Reading a minibinder's interface with a MaoC-like domain protein

Our starting design is a 94-residue minibinder that lays its first strand alongside a strand of its target, a MaoC-like domain protein. Every structure and outcome here is a computed prediction, untested by experiment.

The target sequence is: MQSMQSVQEQKEYLPDVGYIIESQLLLSEKEVVDGAKFIGDLNPVHNDPDNEQTIRLGGIIASGSHITAVFSALLPTHFMKFGPMLGAHMDVKFTAPIKPNTIYTMNWVVQSKEYKKSLGGTIYANAGTIIDPAGNVTVRANASIILY

The starting binder is: SRVRRLLLKFFGLDKDYVLHSKSTDKGKGRRHYSFLFRPKDPDDDSLSFLYVGVILSDKKKDGSKRPVSLWFNSDEFPKDKRKDFAKALLDDDD

A model of the two together, with the target as the first chain:
Amino acid sequence: MQSMQSVQEQKEYLPDVGYIIESQLLLSEKEVVDGAKFIGDLNPVHNDPDNEQTIRLGGIIASGSHITAVFSALLPTHFMKFGPMLGAHMDVKFTAPIKPNTIYTMNWVVQSKEYKKSLGGTIYANAGTIIDPAGNVTVRANASIILY
Amino acid sequence: SRVRRLLLKFFGLDKDYVLHSKSTDKGKGRRHYSFLFRPKDPDDDSLSFLYVGVILSDKKKDGSKRPVSLWFNSDEFPKDKRKDFAKALLDDDD
Repeated sequence: MQSMQSVQEQKEYLPDVGYIIESQLLLSEKEVVDGAKFIGDLNPVHNDPDNEQTIRLGGIIASGSHITAVFSALLPTHFMKFGPMLGAHMDVKFTAPIKPNTIYTMNWVVQSKEYKKSLGGTIYANAGTIIDPAGNVTVRANASIILY
Repeated sequence: SRVRRLLLKFFGLDKDYVLHSKSTDKGKGRRHYSFLFRPKDPDDDSLSFLYVGVILSDKKKDGSKRPVSLWFNSDEFPKDKRKDFAKALLDDDD
């Protein structure tokens, strides 16, 4: 039911500590190549399977910058329904490569929230990981958004 | 999850769409789910991202049925199927 009651309840609901955002990440080889190209990451490990480093990695891998964009975009996409929002901070650590044709699990969890009178909004601090099929963490991140 | 399976069942989204992401919050007497579906073919101009929100409130103290609040971003979720989906959500407790 898409009604005024549904809209009103959605606007009154705000996420709390423990709010989880989840997504699967699956990139084809073409998407790995095109994603790196789109953002201007020209490192041959993203597009040249015959490069010596690519061979040592066992094949092409996704650009860390491309992965960061896809991963962090989950935050505005799932917070925008609660009101106007902007990104504020992000740090990312890459602990293993993201390979094509492999399903990874991406998640963000709200760790804390704090209203800031000086900003006129609430800062939500999120912790995130990307996990391979074996359960190993490949990316760790912290990111905050401001919800007005 | 059961909410996702019912979405696919009632709206047939798996033909042209894949699940992009979801969000979940539980507590405070309710469960809030959001699902975002993207077109399988990103170049198909006729298809847009589909977003659905589901809020299931806990059973009230007086034993009345728990309310369901639904939000859909598109008419691609037919109104008659929305009603059936809501009813199916209420027929089983999590």

Binder Lys22 and Thr24 pair, backbone to backbone, with target Glu22 and Ile20. Side chains from this strand and its neighbours reach the target's helices at Tyr13, His78 and Lys81. Each variant is compared with the parent sequence, the best design so far.

Does Ser23Tyr/His32Asn/Phe72His at least match the parent sequence? No, it is predicted to fall short. Binder Ser23 hydrogen-bonds to target Tyr19, His78 and Lys81, where tyrosine may be too bulky. Asparagine removes the binder's His32 ring from target Tyr13 and Lys81, while binder Phe72 has no lasting contact to lose. The variant has no reliable pose, so its new contacts are unknown.

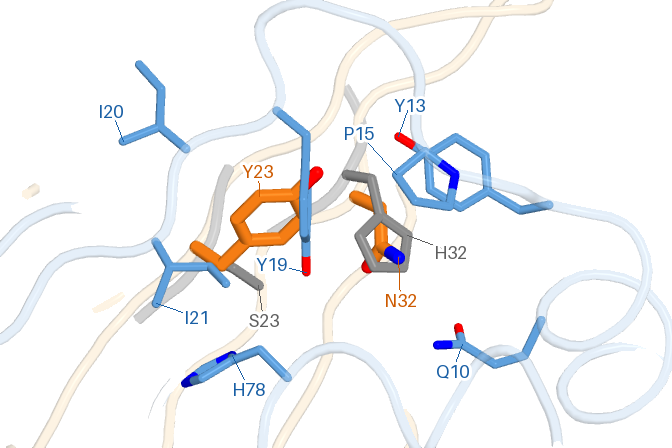
Ser23Tyr/His32Asn near target Tyr13, Tyr19 and His78, with old side chains gray, new ones orange and target residues blue. In every panel, a dashed line is a polar contact in that particular model; a bond that most other predictions lack is treated as absent in the text.

Does Arg30Val/His32Arg/Leu70Ser make the binder stick better? No, predicted binding worsens. The binder's loop residue Arg30 and second-strand His32 both rest against target Tyr13, while its Leu70 only grazes the target's amino terminus. Disturbed packing around that tyrosine is a possible cause, though no clear pose emerges.

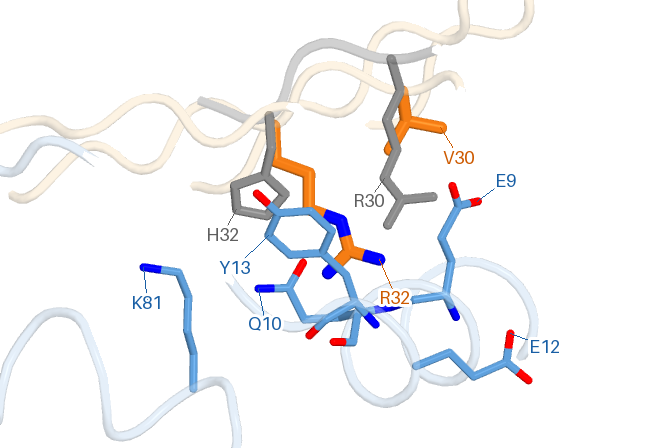
Arg30Val/His32Arg near target Gln10, Tyr13 and Lys81.

How does Ser23Ala/His32Ala/Ile55Glu change engagement? It weakens it in the model. The alanines cannot make the old side-chain hydrogen bonds, including that from binder His32 to target Gln10. Glutamate on the third strand may also repel target Glu9, which the isoleucine brushes. Placement is uncertain, and these effects cannot be separated.

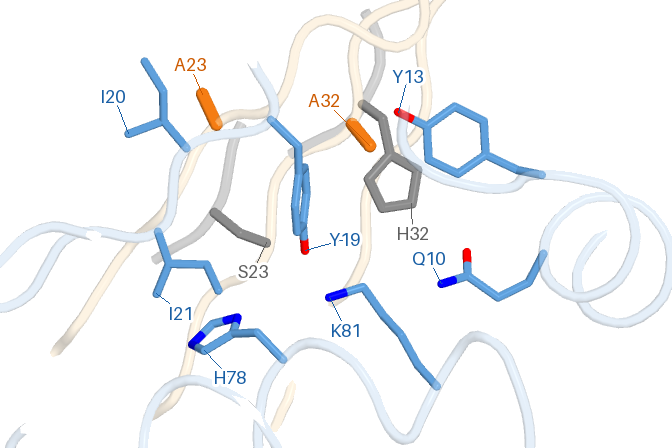
Ser23Ala/His32Ala near target Gln10, Tyr19 and His78.

Is Ser21Tyr/Arg30Ile/Ile55Lys a gain in affinity? No, computed affinity drops. Binder Ser21 fits against target Ser23 and hydrogen-bonds to target His78, so tyrosine may crowd the paired strands. The other replacements shorten a side chain touching target Tyr13 and add charge to the third strand. No dependable pose shows which matters.

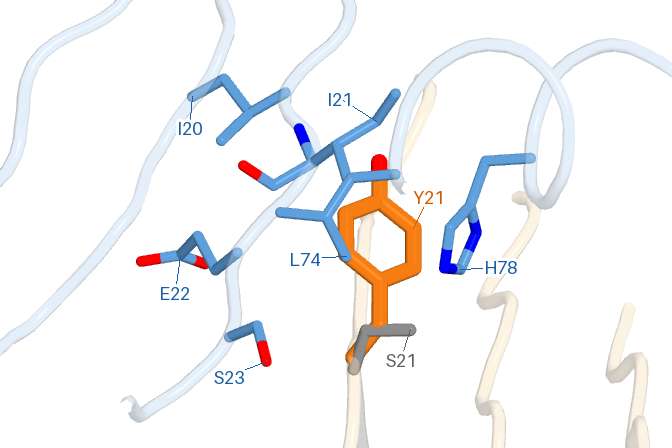
Ser21Tyr near target Ser23, Leu74 and His78.

What verdict describes the predicted effect of Arg30Val/Tyr51Phe? Decline. Phenylalanine lacks the hydroxyl with which binder Tyr51, on the third strand, bonds to target Lys81, and valine has less reach toward target Tyr13. Either loss could explain why the binder finds no settled position.

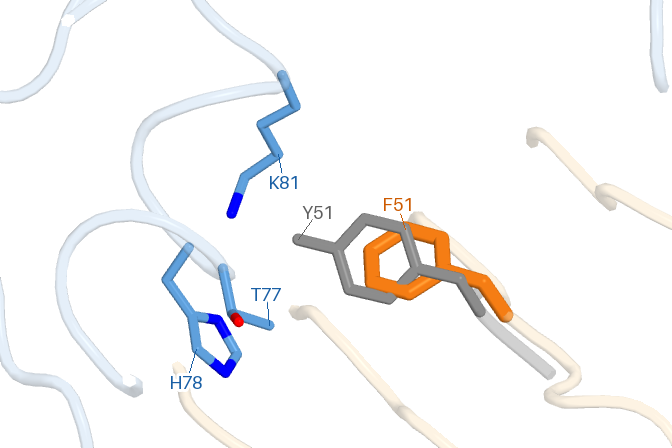
Tyr51Phe near target Thr77, His78 and Lys81.

Does Thr24Tyr/Tyr51His clear the bar set by the parent sequence? No, it is expected to bind less well. Binder Thr24 holds target Ile20 through its backbone, which tyrosine could in principle do too. Histidine may be too short to keep the bond to target Lys81, but the new arrangement is unresolved.

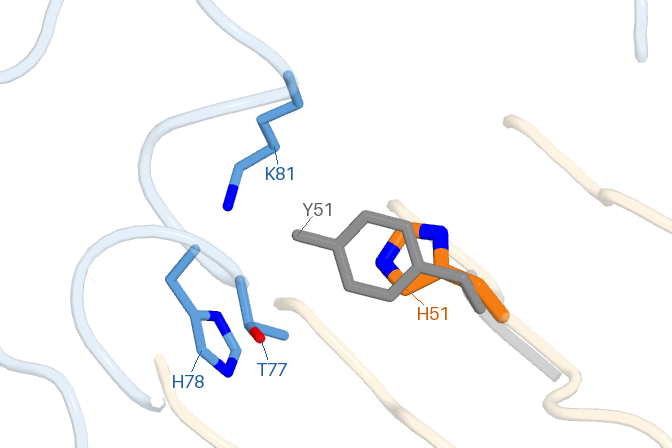
Tyr51His near target Thr77, His78 and Lys81.

Would Ser23Ala/His32Ser give a tighter hold? No, the modelled hold is poorer. Serine remains polar but offers little of histidine's surface to target Tyr13 and Lys81, while alanine gives up the hydrogen bonds around target Tyr19. Without a trustworthy pose, those costs are inferences.

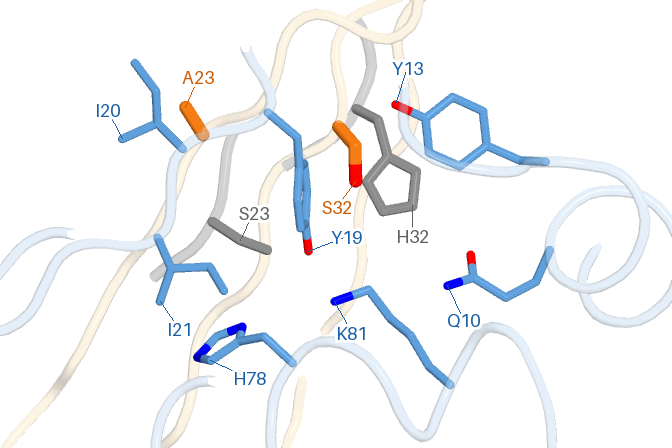
Ser23Ala/His32Ser near target Tyr13, Tyr19 and Lys81.

What does Ser23Ala/Arg30Val/Phe72Asn do to engagement? It is predicted to weaken it. Besides removing the serine hydroxyl and trimming the side chain beside target Tyr13, it makes a fourth-strand position polar, possibly disturbing the binder's own fold. It cannot be placed with confidence, and the starting design remains the parent sequence.

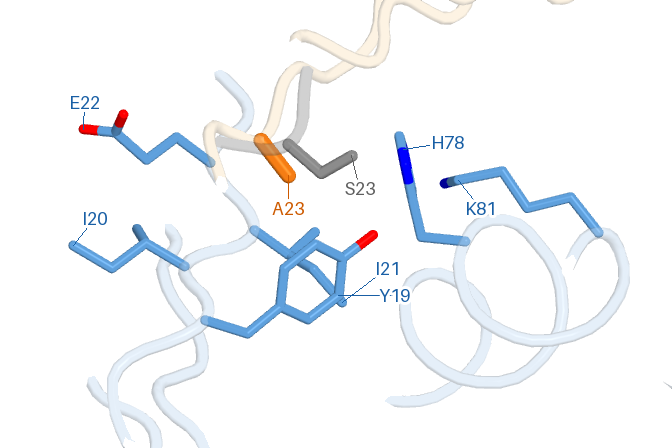
Ser23Ala near target Tyr19, Ile21 and His78.

Does Ser23Ala/Asp25Phe raise affinity? Yes, predicted affinity improves greatly, and both replacements carry forward. Binder Ala23 loses serine's hydrogen bonds but still nestles against target Tyr19, Ile21 and His78. Binder Phe25 trades a bond to the backbone of target Asp16 for packing against that residue, and keeps contact with target Tyr19.

The pose also shifts. Binder Arg30 gains a hydrogen bond to the backbone of target Leu14, and binder Ser34 bonds to target His78, while binder Tyr51 loses its bond to target Lys81. A less polar first strand may seat better here. Yet Ser23Ala also appears in losing variants, so its company seems to matter.

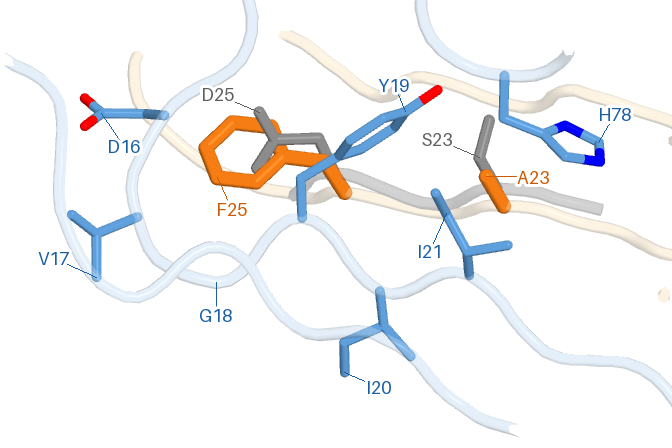
Ser23Ala/Asp25Phe near target Asp16, Tyr19, Ile21 and His78.

What is predicted for Phe35Tyr/Leu36Ala/Asp58Pro? Improvement, and this becomes the parent sequence. On the second strand, tyrosine only skims target His78, as phenylalanine does, and alanine gives up most of leucine's contact with target Thr77. The loop proline just reaches target Glu12, where aspartate has no steady partner. These contacts explain little. The benefit may lie elsewhere: binder Arg30 gains a salt bridge with target Asp16, and binder Ser69 settles against target Tyr13.

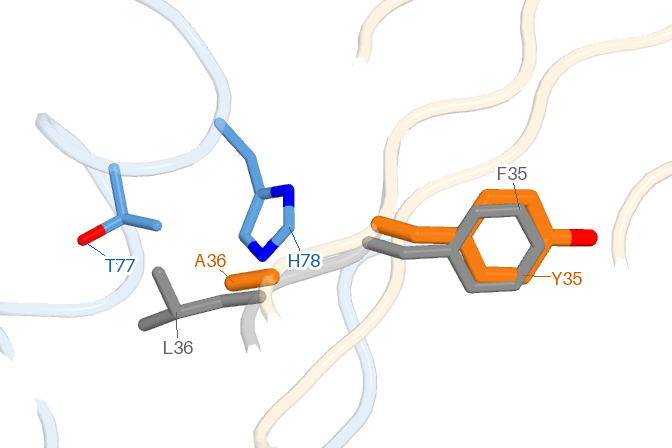
Phe35Tyr/Leu36Ala near target Thr77 and His78.

Is Phe25Asp/Ser57Gly at least as good as this parent sequence? Yes, it surpasses it in the prediction, and both replacements are kept. Restoring aspartate leaves only light contact with target Gly18 and Tyr19, and glycine, like serine, merely brushes target Tyr13. Meanwhile binder Lys26 meets target Gly18, and binder Arg31 takes over from its neighbour Arg30 in bonding to the backbone of target Glu12. Glycine may let the loops adjust, though neither replacement is tested alone. The phenylalanine is evidently dispensable in this setting.

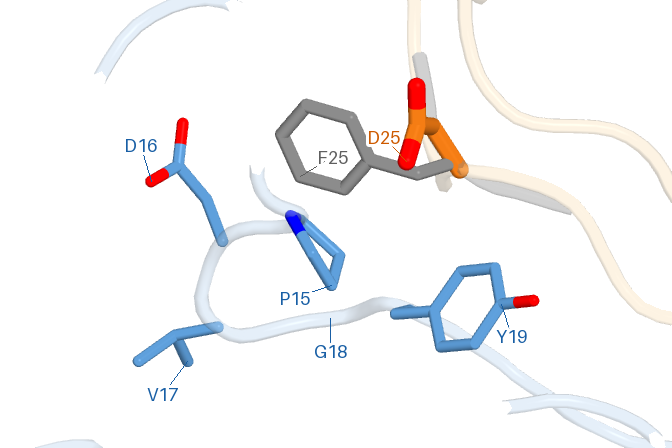
Phe25Asp near target Asp16, Gly18 and Tyr19.

Does Ser21Ala/Pro58Ser help the binder stick? No, predicted binding is far worse. Alanine cannot hydrogen-bond to target His78, and serine replaces a rigid ring that now lies against target Glu12 and Tyr13. Either the missing bond or a looser loop could account for the lack of a definite pose.

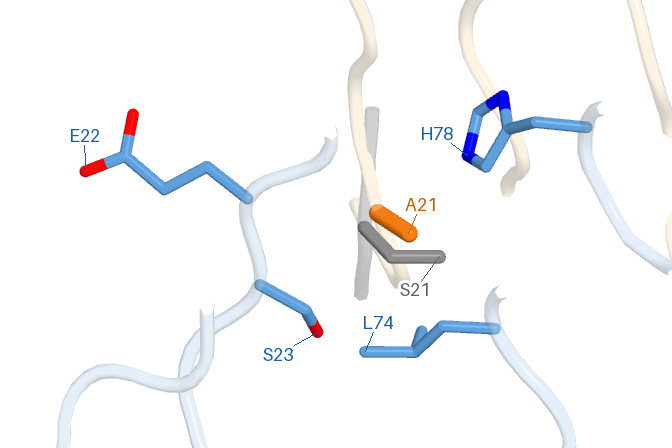
Ser21Ala near target Ser23 and His78.

How does engagement respond to Thr24Phe/Val54Asp? It weakens sharply in the model. Binder Thr24 pairs with target Ile20, while binder Val54 hardly reaches target Lys81. Threonine and valine both favor strands, whereas aspartate suits them poorly, so damage to the binder's sheet is plausible. No reliable structure confirms it.

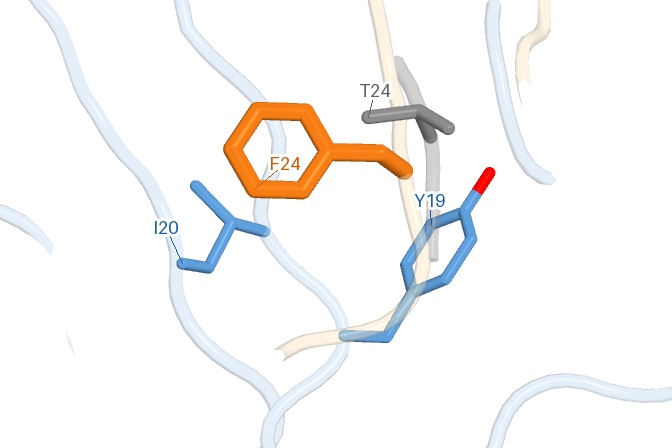
Thr24Phe near target Tyr19 and Ile20.

Is affinity gained with Lys22His/Ile55Lys? No, computed affinity falls steeply. Binder Ile55 now sits against target Tyr13, Lys81 and Phe82, so lysine would bring charge among aromatic rings and beside another lysine. Histidine also offers less positive charge to target Glu22. Either could contribute, and the pose is indeterminate.

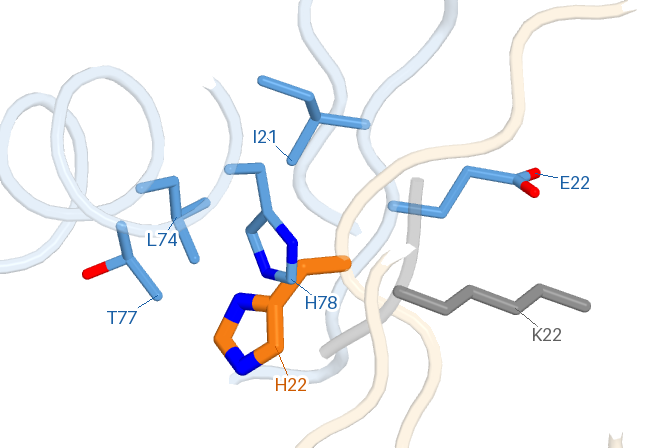
Lys22His near target Ile21 and Glu22.

Which word sums up the prediction for His20Phe/His32Arg/Tyr33Leu? Decline. Binder Phe20 adds backbone pairing with target Gln24, and binder Leu33 stays as marginal as the tyrosine. Binder Arg32 gains a salt bridge with target Asp16 and moves histidine's hydrogen bond from the backbone of target Tyr13 to that of Leu14, but leaves target Tyr19. Packing also disappears between binder Ser21 and target His78, and between binder Arg31 and target Glu12. The new polar contacts may not repay that lost fit.

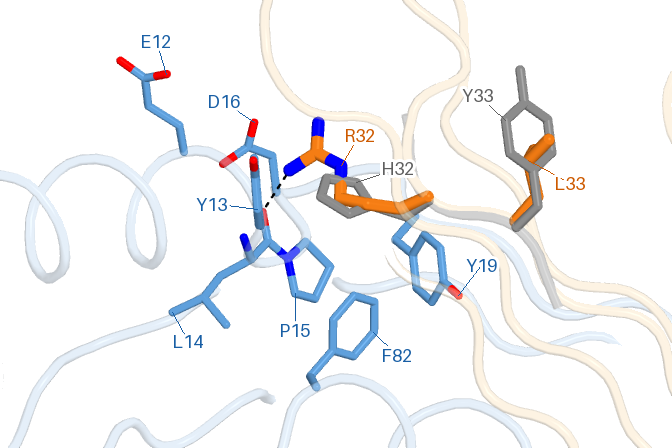
His32Arg/Tyr33Leu near target Tyr13, Leu14, Asp16 and Tyr19.

Can Thr24Arg/Tyr33Ile/Ile55Val match the parent sequence? No, it is predicted to fall far short. Valine may underfill the space by target Tyr13 and Phe82, and arginine may unsettle the strand paired with target Ile20. Binder Tyr33 scarcely meets the target but could support the fold. With no convincing pose, the cause stays open.

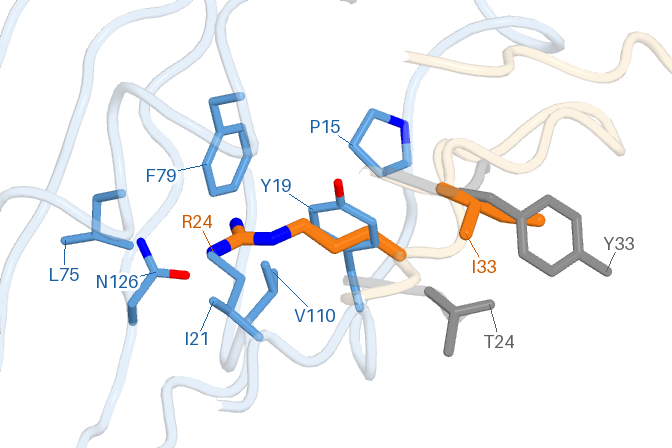
Thr24Arg/Tyr33Ile with target Pro15, Tyr19 and Ile21.

The best design overall is therefore the one produced by Phe25Asp/Ser57Gly. It differs from the start by Ser23Ala/Phe35Tyr/Leu36Ala/Ser57Gly/Asp58Pro, ranks far above it, and has a confidently predicted interface.

Its sequence is: SRVRRLLLKFFGLDKDYVLHSKATDKGKGRRHYSYAFRPKDPDDDSLSFLYVGVILGPKKKDGSKRPVSLWFNSDEFPKDKRKDFAKALLDDDD

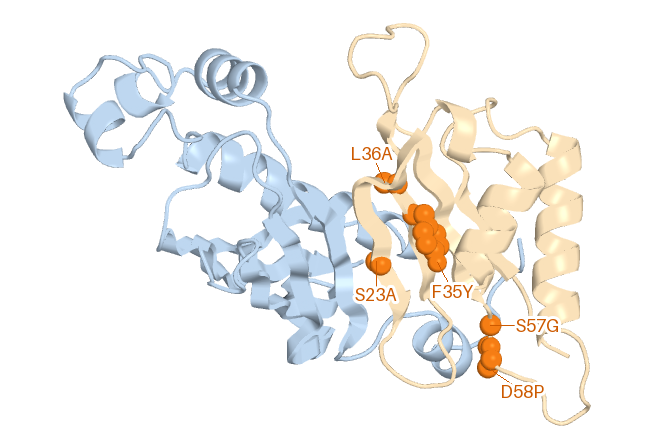
The final complex, with the target pale blue, the binder pale orange and side chains that differ from the start as orange spheres.

So what does this target want? The predictions favor a binder strand whose positions 22 and 24 pair with target Glu22 and Ile20. Small side chains face target His78: a hydrogen-bonding serine at binder position 21 and, in suitable company, alanine at 23. Around target Tyr13 and Phe82, they favor the binder's His32 ring and hydrophobic Ile55, with its Pro58 and Arg31 against target Glu12. Binder Ser34 offers a hydroxyl to target His78 and Lys81, and the binder's aromatic Tyr51 and Trp71 cover target Met80.

The predictions discourage bulk at binder positions 21 and 23, charge at 54 and 55, and replacing binder Ser21, Thr24, Arg30, His32 or Tyr51. Because every variant combines replacements, each of these preferences is an inference from the pattern.